Redesigning a Minibinder Against a Nucleoside Phosphorylase Domain

The target is the nucleoside phosphorylase domain-containing protein, and the binder is a minibinder of 71 residues.

Target sequence: MTPCAGTVNTGMRRDDATVVAAMGVEAWAVRRRLPRIRVVRAGIGLASLRERISTPVALSVGFAGGLLTEHEPGTVVIPSRVASAAGEGAECDSEWVAALRAASRRLGYLTLDDPLVTTNALVTDAERHRFARQGFVAVDMESSGIASLAERFAVLRVILDTPAHEIAAAWVHPARAAFDPRHWREGAWLLRNGPRCALRAADVLAEALHGDVHAEI

Starting binder sequence: QDTFDKLVDIALEIFKAEPDLDEDDDDVIELATLFVVDLLDAAGLLSDEEREEIVRRVKKKLRKYLKRKRR

Co-folded model of the target and the binder:
Amino acid sequence: MTPCAGTVNTGMRRDDATVVAAMGVEAWAVRRRLPRIRVVRAGIGLASLRERISTPVALSVGFAGGLLTEHEPGTVVIPSRVASAAGEGAECDSEWVAALRAASRRLGYLTLDDPLVTTNALVTDAERHRFARQGFVAVDMESSGIASLAERFAVLRVILDTPAHEIAAAWVHPARAAFDPRHWREGAWLLRNGPRCALRAADVLAEALHGDVHAEI
Amino acid sequence: QDTFDKLVDIALEIFKAEPDLDEDDDDVIELATLFVVDLLDAAGLLSDEEREEIVRRVKKKLRKYLKRKRR
Repeated sequence: MTPCAGTVNTGMRRDDATVVAAMGVEAWAVRRRLPRIRVVRAGIGLASLRERISTPVALSVGFAGGLLTEHEPGTVVIPSRVASAAGEGAECDSEWVAALRAASRRLGYLTLDDPLVTTNALVTDAERHRFARQGFVAVDMESSGIASLAERFAVLRVILDTPAHEIAAAWVHPARAAFDPRHWREGAWLLRNGPRCALRAADVLAEALHGDVHAEI
Repeated sequence: QDTFDKLVDIALEIFKAEPDLDEDDDDVIELATLFVVDLLDAAGLLSDEEREEIVRRVKKKLRKYLKRKRR
């Protein structure tokens, strides 16, 4: 006889998952809130990822770009599916999605469940409008690639840049942008919001795993 | 070398543009430092060791700057 169905959080254990984060700020925030969870810093667009994920679950955690002006920085995005710009889609794990959404809402965050699109390049205003018309709510550069790294996956992203607060193309060359005062306002805005958005993602994940009693040695 | 020193100085200039950082919260300082370093290394050319060194230097200079600008 199978034991004790319904008394343990099914499929929601930190030992089952690897967090795949693009940026160091994203990885550090997760490690700070969940010191024992496995985290890989993969680089933007997964450019620095060299290894396969050994866990059955991969978690895409970090920032996203908002596609619509009404979505403020700090809005949490936990989609049921993702798609690449080429149109290939992948389904997110229903148990992780449900737990992450519940955790985000318990923390009081605006939480979006619409699809997320993964692109190969930084998205600008014209592309934002196109993806929004296709039904997407947010964009990143990693999630579709992360979907293939494990049998199950989920996405937990927090909107940082939006049509109202675009990252200017000049920040592709950060040294040049830093010496040009015209871009300092954008840099200052990113400094104010980036760390807070990274911590928000980590807090949602930690809240979702709060009842994990199997996190030991 | 001179490149690392230049990156550290650029990072500090970026922080000077946003003086409202919460200097009393060590986690905020750590994350802000990492965020700036991630932006400066967007091309992914730094090794993990090089990134750690720049993070240490930026954080140290940032804390000194914030202490001198306290009320």

Every verdict on binding below rests on a computed estimate of the interface, and the structures are likewise modelled; nothing here was measured.

The first candidate carried four substitutions: Ile10 to Phe, Ala17 to Pro, Glu30 to Met and Asp48 to Asn. In the starting design, helix 1 placed Ile10 against target Ala175, Ala178 and Phe179, and Ala17 against target Trp184. On helix 2, Glu30 lay on target Trp28, and on helix 3, Asp48 formed a salt bridge with target Arg41. In terms of binding the target, the quadruple change was predicted to make the binder far inferior to the running best, which remained the starting design. The model gave no dependable placement, so new contacts cannot be described. Asn48 has no charge to pair with Arg41, which may have contributed.

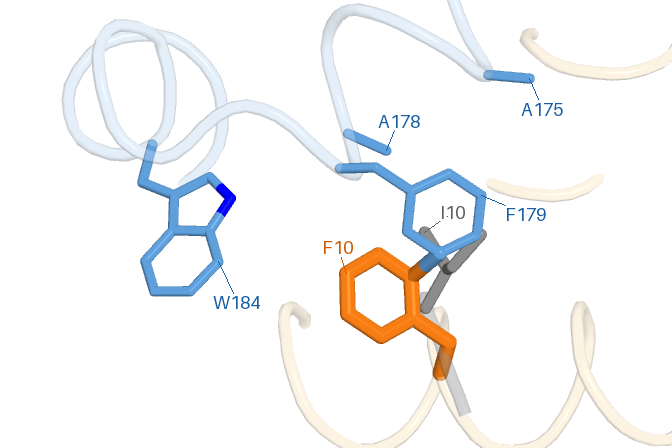
Ile10 to Phe, with the old side chain in gray, the new one in orange and target residues Ala175, Ala178, Phe179 and Trp184 in blue. Only one of the repeated predictions is pictured each time, with dashes for its possible hydrogen bonds; only those that persist from model to model count as bonds in the text.

The next candidate changed two helix 2 residues, Glu30 to Lys and Ala32 to Met. Glu30 rested on target Trp28, while Ala32 only grazed target Leu191 and Pro195. Here is the call for the pair: predicted binding was down, and the starting design was kept. Lys30 still lay on Trp28, and Met32 made fuller contact with Leu191 and Pro195, but the binder's Glu18 lost its contact with target Ala188. These contacts do not clearly explain the decline.

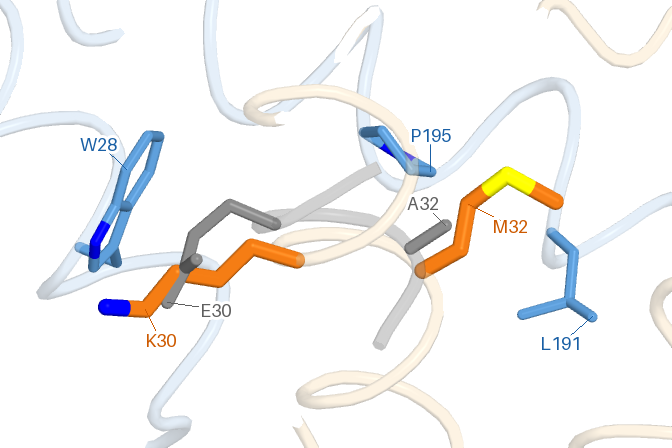
Ala32 to Met and Glu30 to Lys, shown with target residues Trp28, Leu191 and Pro195.

Glu30 to Ala was then combined with Phe35 to Arg, also on helix 2. Phe35 filled a greasy pocket formed by target Met23, Val25, Phe63, Leu160, Leu190, Leu191 and Gly194; Glu30 touched target Trp28. Carrying both substitutions, the complex was predicted to be far less stable than the running best, so neither was kept. No reliable placement emerged. A likely reason is that Arg35 brought a positive charge to a largely nonpolar pocket.

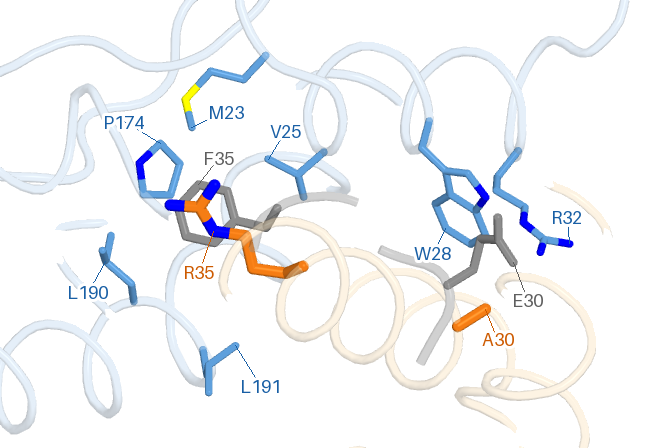
Phe35 to Arg and Glu30 to Ala, shown with target residues Met23, Val25, Trp28, Arg32, Pro174, Leu190 and Leu191.

Another candidate combined Ala17 to Gly, Leu21 to Tyr and Asp38 to Asn. Ala17 touched target Trp184, and Leu21, in a loop, barely reached target Leu191. Asp38, on helix 2, contacted target Met23, and its side chain hydrogen-bonded to the backbone of target Gly24 and Val25. In terms of binding the target, the trio was expected to leave the binder far inferior to the running best, and it was dropped. The new contacts could not be read with confidence. Loss of the negative charge at position 38 may have mattered, but the three effects cannot be separated.

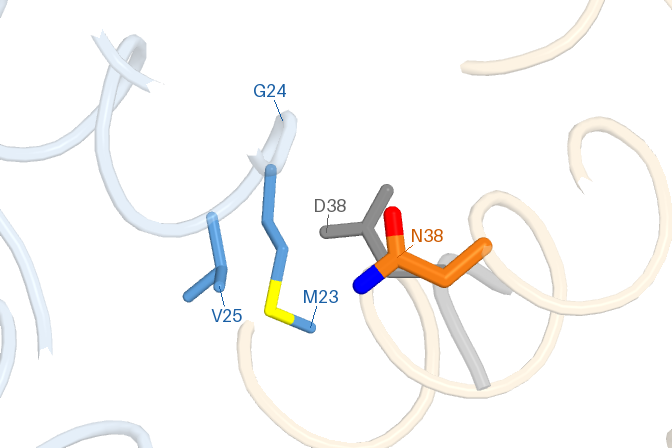
Asp38 to Asn, with the variant laid onto the earlier design's pose, beside target residues Met23, Gly24 and Val25.

Three helix 2 substitutions followed: Asp27 to Glu, Glu30 to Leu and Phe35 to Trp. Asp27 lay against target Trp28 and Arg32 and formed a salt bridge with Arg32. Glu30 touched Trp28, and Phe35 occupied the greasy pocket. Here is the call for the trio: predicted binding was sharply down, and the starting design stood. The placement was again uncertain. Trp35 is nonpolar enough for the pocket but larger than Phe, so crowding is a plausible cause.

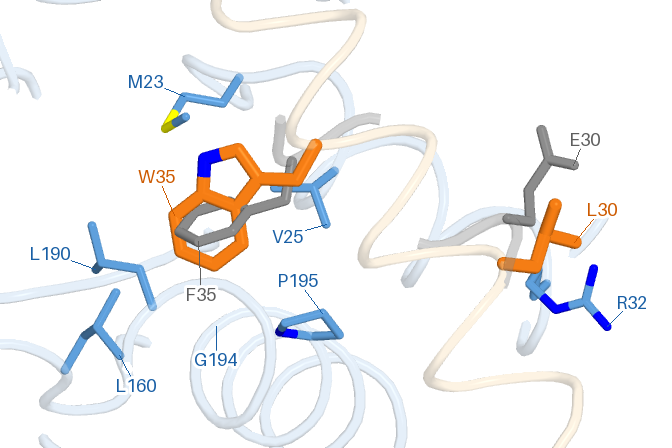
Phe35 to Trp and Glu30 to Leu, shown with target residues Met23, Val25, Arg32, Leu160, Leu190, Gly194 and Pro195.

The following candidate changed Ala32 to His, Leu34 to Val and Asp38 to Val, all on helix 2. Ala32 grazed target Leu191 and Pro195; Leu34 packed against target Gly24, Val25 and Trp28; Asp38 supplied its hydrogen bonds to the target backbone. Carrying these substitutions, the complex was predicted to be far less stable than the running best, and all three were discarded. No trustworthy contacts could be assigned. The side chain of Val38 cannot hydrogen-bond, a probable part of the loss.

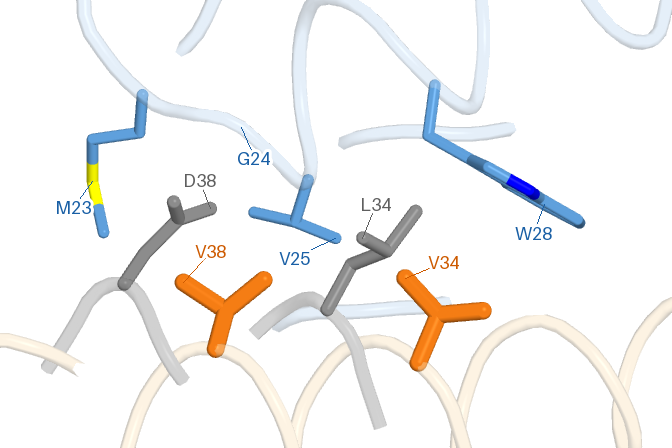
Asp38 to Val and Leu34 to Val, shown with target residues Met23, Gly24, Val25 and Trp28.

Asp27 to Trp and Asp38 to Gly were tried together. Asp27 held its salt bridge with target Arg32, and Asp38 its bonds to the backbone of target Gly24 and Val25. In terms of binding the target, the pair presumably made the binder far inferior to the running best, which did not change. The modelled position was not dependable. Both substitutions removed a negative charge, and with it the means of making those polar links.

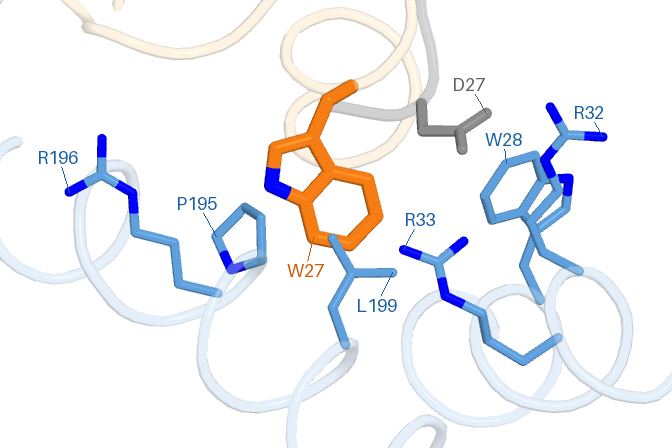
Asp27 to Trp, with the variant laid onto the earlier design's pose, beside target residues Trp28, Arg32, Arg33, Pro195, Arg196 and Leu199.

The next set was Ile10 to Tyr, Leu21 to Tyr and Asp38 to Leu. Ile10 packed against target Ala175, Ala178 and Phe179, Leu21 barely met target Leu191, and Asp38 bonded to the target backbone. Here is the call for the set: predicted binding was far down, and nothing was carried forward. New contacts could not be assigned. Leu38 is nonpolar and cannot replace the hydrogen bonds of Asp38, which probably hurt.

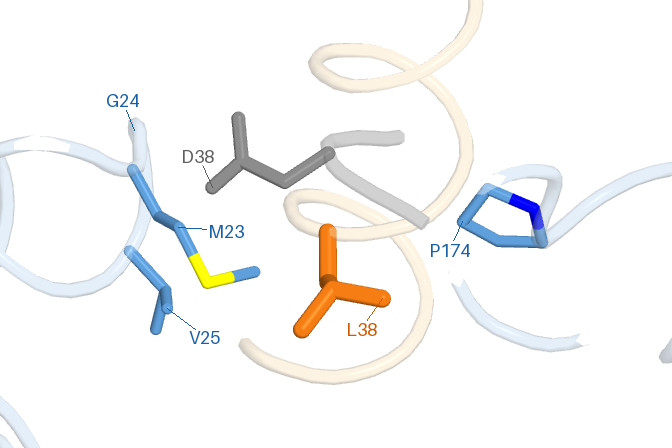
Asp38 to Leu, shown with target residues Met23, Gly24, Val25 and Pro174.

Four substitutions came next: Glu18 to Leu, Leu21 to Glu, Ala32 to Met and Leu45 to Glu. Glu18, in a loop, touched target Ala188 and Leu191 and formed a salt bridge with target Arg192. Leu21 and Ala32 made only slight contact, and Leu45, in another loop, had no steady contact. Carrying all four, the complex was predicted to be far less stable than the running best, still the starting design. The placement was unreliable. Replacing two nonpolar leucines with charged residues may have been costly, though no single change can be blamed.

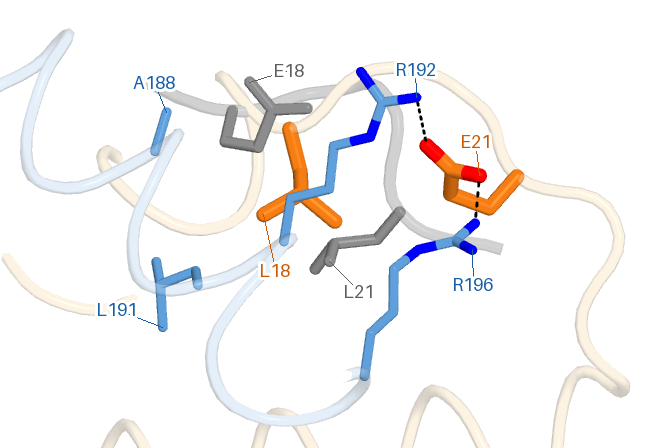
Glu18 to Leu and Leu21 to Glu, shown with target residues Ala188, Leu191, Arg192 and Arg196.

A helix 2 candidate combined Glu30 to His, Leu31 to Ala, Leu34 to Asn and Val36 to Ala. Glu30 touched target Trp28; Leu31 covered target Val25, Trp28, Ala29, Pro195 and Leu199; Leu34 met target Gly24, Val25 and Trp28; Val36 lay on target Leu191. In terms of binding the target, the four together were predicted to make the binder superior to the running best, and all were carried forward. His30 and Ala36 kept their contacts. Ala31 kept Trp28, Pro195 and Leu199, and Asn34 kept Val25 and Trp28. The binder's Glu23 gained a salt bridge with target Arg196, which may have offset the contact lost by trimming.

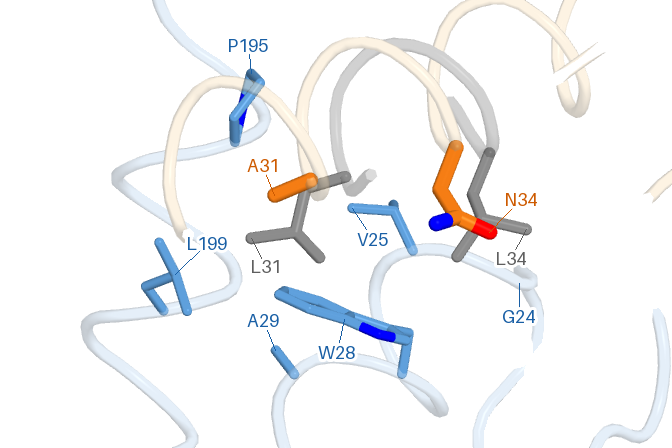
Leu31 to Ala and Leu34 to Asn, shown with target residues Gly24, Val25, Trp28, Ala29, Pro195 and Leu199.

On this new running best, Ala17 to Arg, Glu18 to Leu and Ala32 to Met were combined. Ala17 touched target Trp184, Glu18 paired with target Arg192, and Ala32 lay on target Pro195. Here is the call for the trio: predicted binding was up, and all three were kept. Arg17 still met Trp184, Met32 still met Pro195, and Leu18 now lay on target Ala188 and Leu191. Nonpolar Leu18 plausibly suits those neighbors, although the salt bridge was given up and Glu13 and Ile14 of the binder lost contact with Trp184.

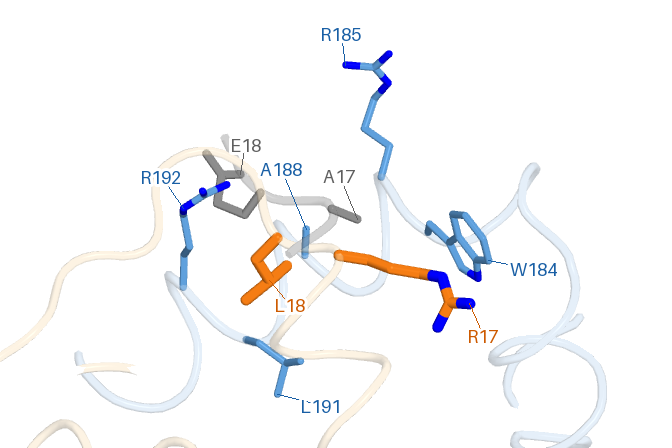
Glu18 to Leu and Ala17 to Arg, shown with target residues Trp184, Arg185, Ala188, Leu191 and Arg192.

Four positions were altered next: Arg17 to Tyr, Leu18 to Val, Ala31 to Val and Arg51 to Met. Arg17 touched target Trp184, Leu18 touched target Ala188 and Leu191, and Ala31 touched target Trp28 and Pro195. Arg51, on helix 3, lay against target Arg41 despite the like charge. Carrying these substitutions, the complex was predicted to be far less stable than the running best, and they were rejected. Tyr17 and Val18 kept their contacts, Val31 added target Val25, and Met51 barely met Arg41. The salt bridge between Glu23 and target Arg196 disappeared, but the contacts do not account for so large a drop.

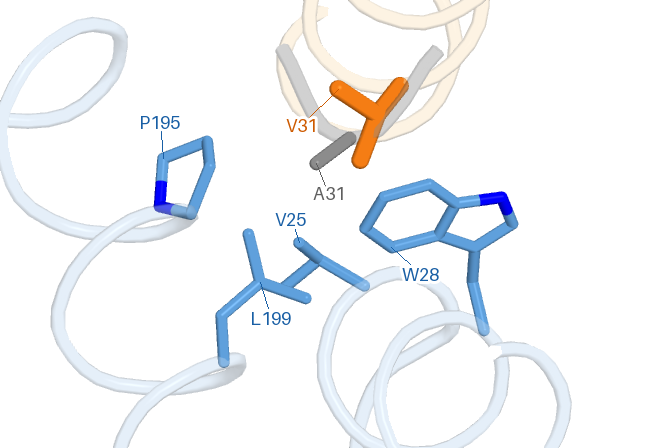
Ala31 to Val, shown with target residues Val25, Trp28, Pro195 and Leu199.

Pro19 to Val, Glu23 to Gly and Met32 to Tyr formed another candidate. In the loop, the backbone of Pro19 hydrogen-bonded to target Arg192, and Glu23 formed a salt bridge with target Arg196. Met32 lay on target Pro195. In terms of binding the target, the trio was predicted to make the binder far inferior to the running best, so it was not kept. Val19 and Gly23 had no steady contact, while Tyr32 reached target Leu191, Arg192 and Pro195. Asp22 picked up a salt bridge with Arg196, but Asp27 lost one with target Arg33. The net loss of polar links probably outweighed the added contact of Tyr32.

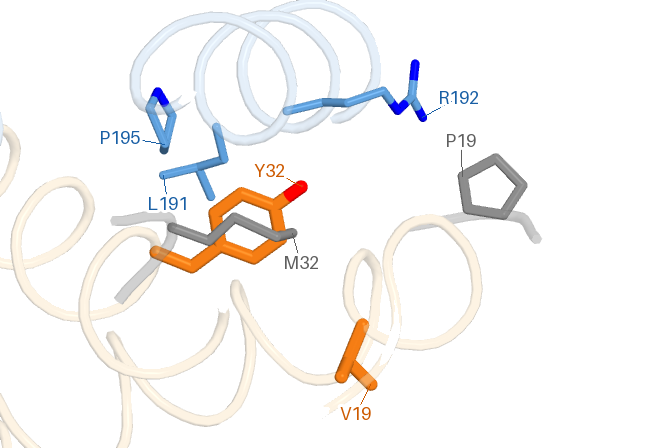
Met32 to Tyr and Pro19 to Val, shown with target residues Leu191, Arg192 and Pro195.

The next candidate paired Asp20 to Leu, in the loop, with Ala31 to Glu, on helix 2. Asp20 barely touched target Arg192, and Ala31 lay on target Trp28 and Pro195. Here is the call for the pair: predicted binding was far down, and the running best held. Leu20 had no steady contact; Glu31 met target Gly24 and Trp28 and formed a salt bridge with target Arg41. The whole binder sat differently, however, so the new salt bridge cannot be read as a simple local gain.

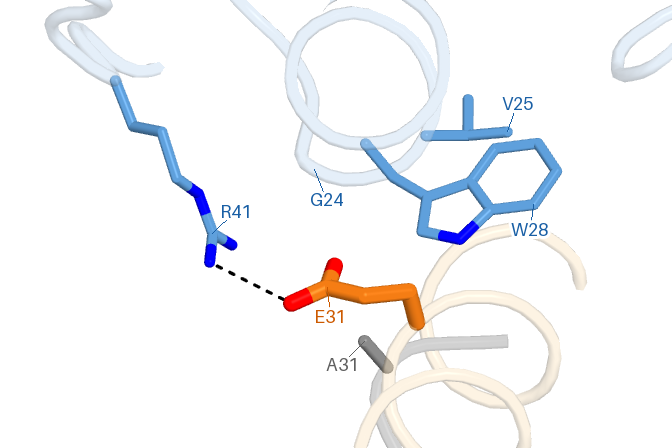
Ala31 to Glu, with the old binder laid onto the new pose, beside target residues Gly24, Val25, Trp28 and Arg41.

Asp38 to Ser and Leu40 to Met were then tested on helix 2. Asp38 touched target Met23 and Gly24 and hydrogen-bonded to the backbone of target Gly24 and Val25, while Leu40 barely met target Pro174. Carrying both, the complex was predicted to be far less stable than the running best, and both were dropped. Ser38 kept only the bond to Val25, and Met40 was as marginal as Leu40. Ser is shorter than Asp and uncharged, which may explain the weaker hold. Asp27 also lost its salt bridge with target Arg33.

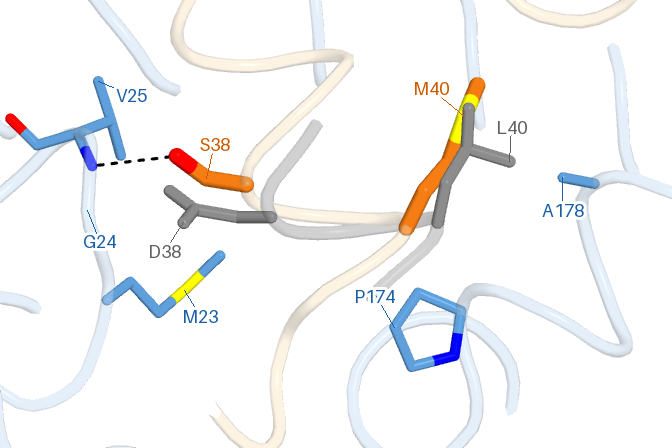
Asp38 to Ser and Leu40 to Met, shown with target residues Met23, Gly24, Val25, Pro174 and Ala178.

Leu18 to Val, Pro19 to Gln and Leu39 to Val came together next. Leu18 lay on target Ala188 and Leu191, the backbone of Pro19 hydrogen-bonded to target Arg192, and Leu39, on helix 2, touched target Trp171 and Leu191. In terms of binding the target, the trio was predicted to make the binder inferior to the running best, though not drastically, and it was set aside. Val18 kept only Ala188, Gln19 had no steady contact, and Val39 met Trp171 and Pro174. The two smaller valines both lost Leu191, a likely contributor.

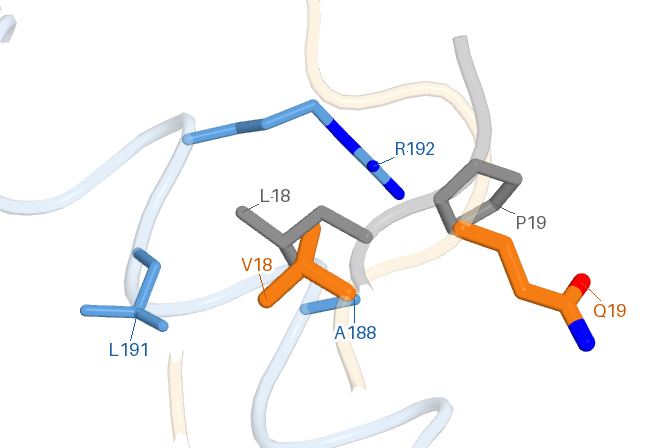
Leu18 to Val and Pro19 to Gln, shown with target residues Ala188, Leu191 and Arg192.

Phe4 to Gln, on helix 1, was combined with Asp24 to Phe, in the loop. Neither original residue had steady contact with the target. Here is the call for the pair: predicted binding was up, and both were carried forward. Gln4 still touched nothing, and Phe24 only grazed target Arg192. Elsewhere, Glu13 and Ile14 regained target Trp184, while Leu18 lost Leu191 and Glu23 lost its salt bridge with Arg196. The direct contacts of the two new residues do not explain the gain.

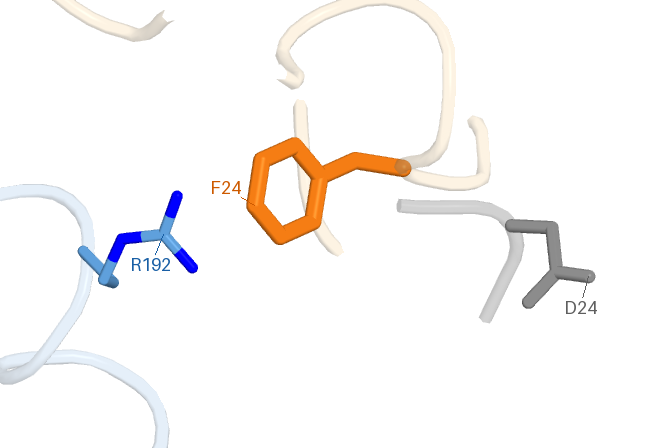
Asp24 to Phe, shown with target residue Arg192.

That candidate was the overall best, predicted to be far better than the starting design. It carries Gln4, Arg17, Leu18, Phe24, His30, Ala31, Met32, Asn34 and Ala36.

Final binder sequence: QDTQDKLVDIALEIFKRLPDLDEFDDDVIHAMTNFAVDLLDAAGLLSDEEREEIVRRVKKKLRKYLKRKRR

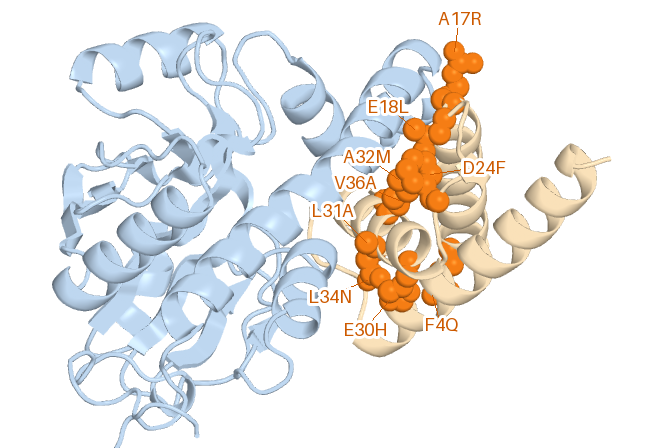
The whole final complex, with the target in pale blue, the binder in pale orange and the side chains that differ from the start as orange spheres.

The predictions favor a binder that fills the target's greasy pocket and answers its charged and polar surroundings. Phe35 is the nonpolar anchor, surrounded by Met23, Val25, Phe63, Leu160, Leu190, Leu191 and Gly194; candidates with Arg or Trp there fell far behind. Asp38 looks equally important for its bonds to the backbone of Gly24 and Val25. Asn, Val, Gly, Leu and Ser all appeared there in much weaker candidates, though always with other substitutions.

Negative charge also suits the target's arginines: Asp27 pairs with Arg32, and Asp48 with Arg41. On helix 1, Ile10 and Ile14 offer nonpolar contact, and Arg17 works against Trp184. Leu18 was accepted beside Ala188, whereas both candidates with Val18 lost ground. Pro19 is best left alone, since neither Val nor Gln kept its backbone hydrogen bond.

Along helix 2, large greasy side chains are not needed everywhere. His30, Ala31, Asn34 and Ala36 were favored as a group, while Val or Glu at position 31 appeared only in poorer candidates. Met32 depended on its companions, failing in two early combinations before joining a successful one. The main things to avoid are charge or excess bulk in the Phe35 pocket, loss of Asp38, and the assumption that more contacts mean better binding. Because substitutions were always made in groups, these preferences remain inferences, not separate proofs.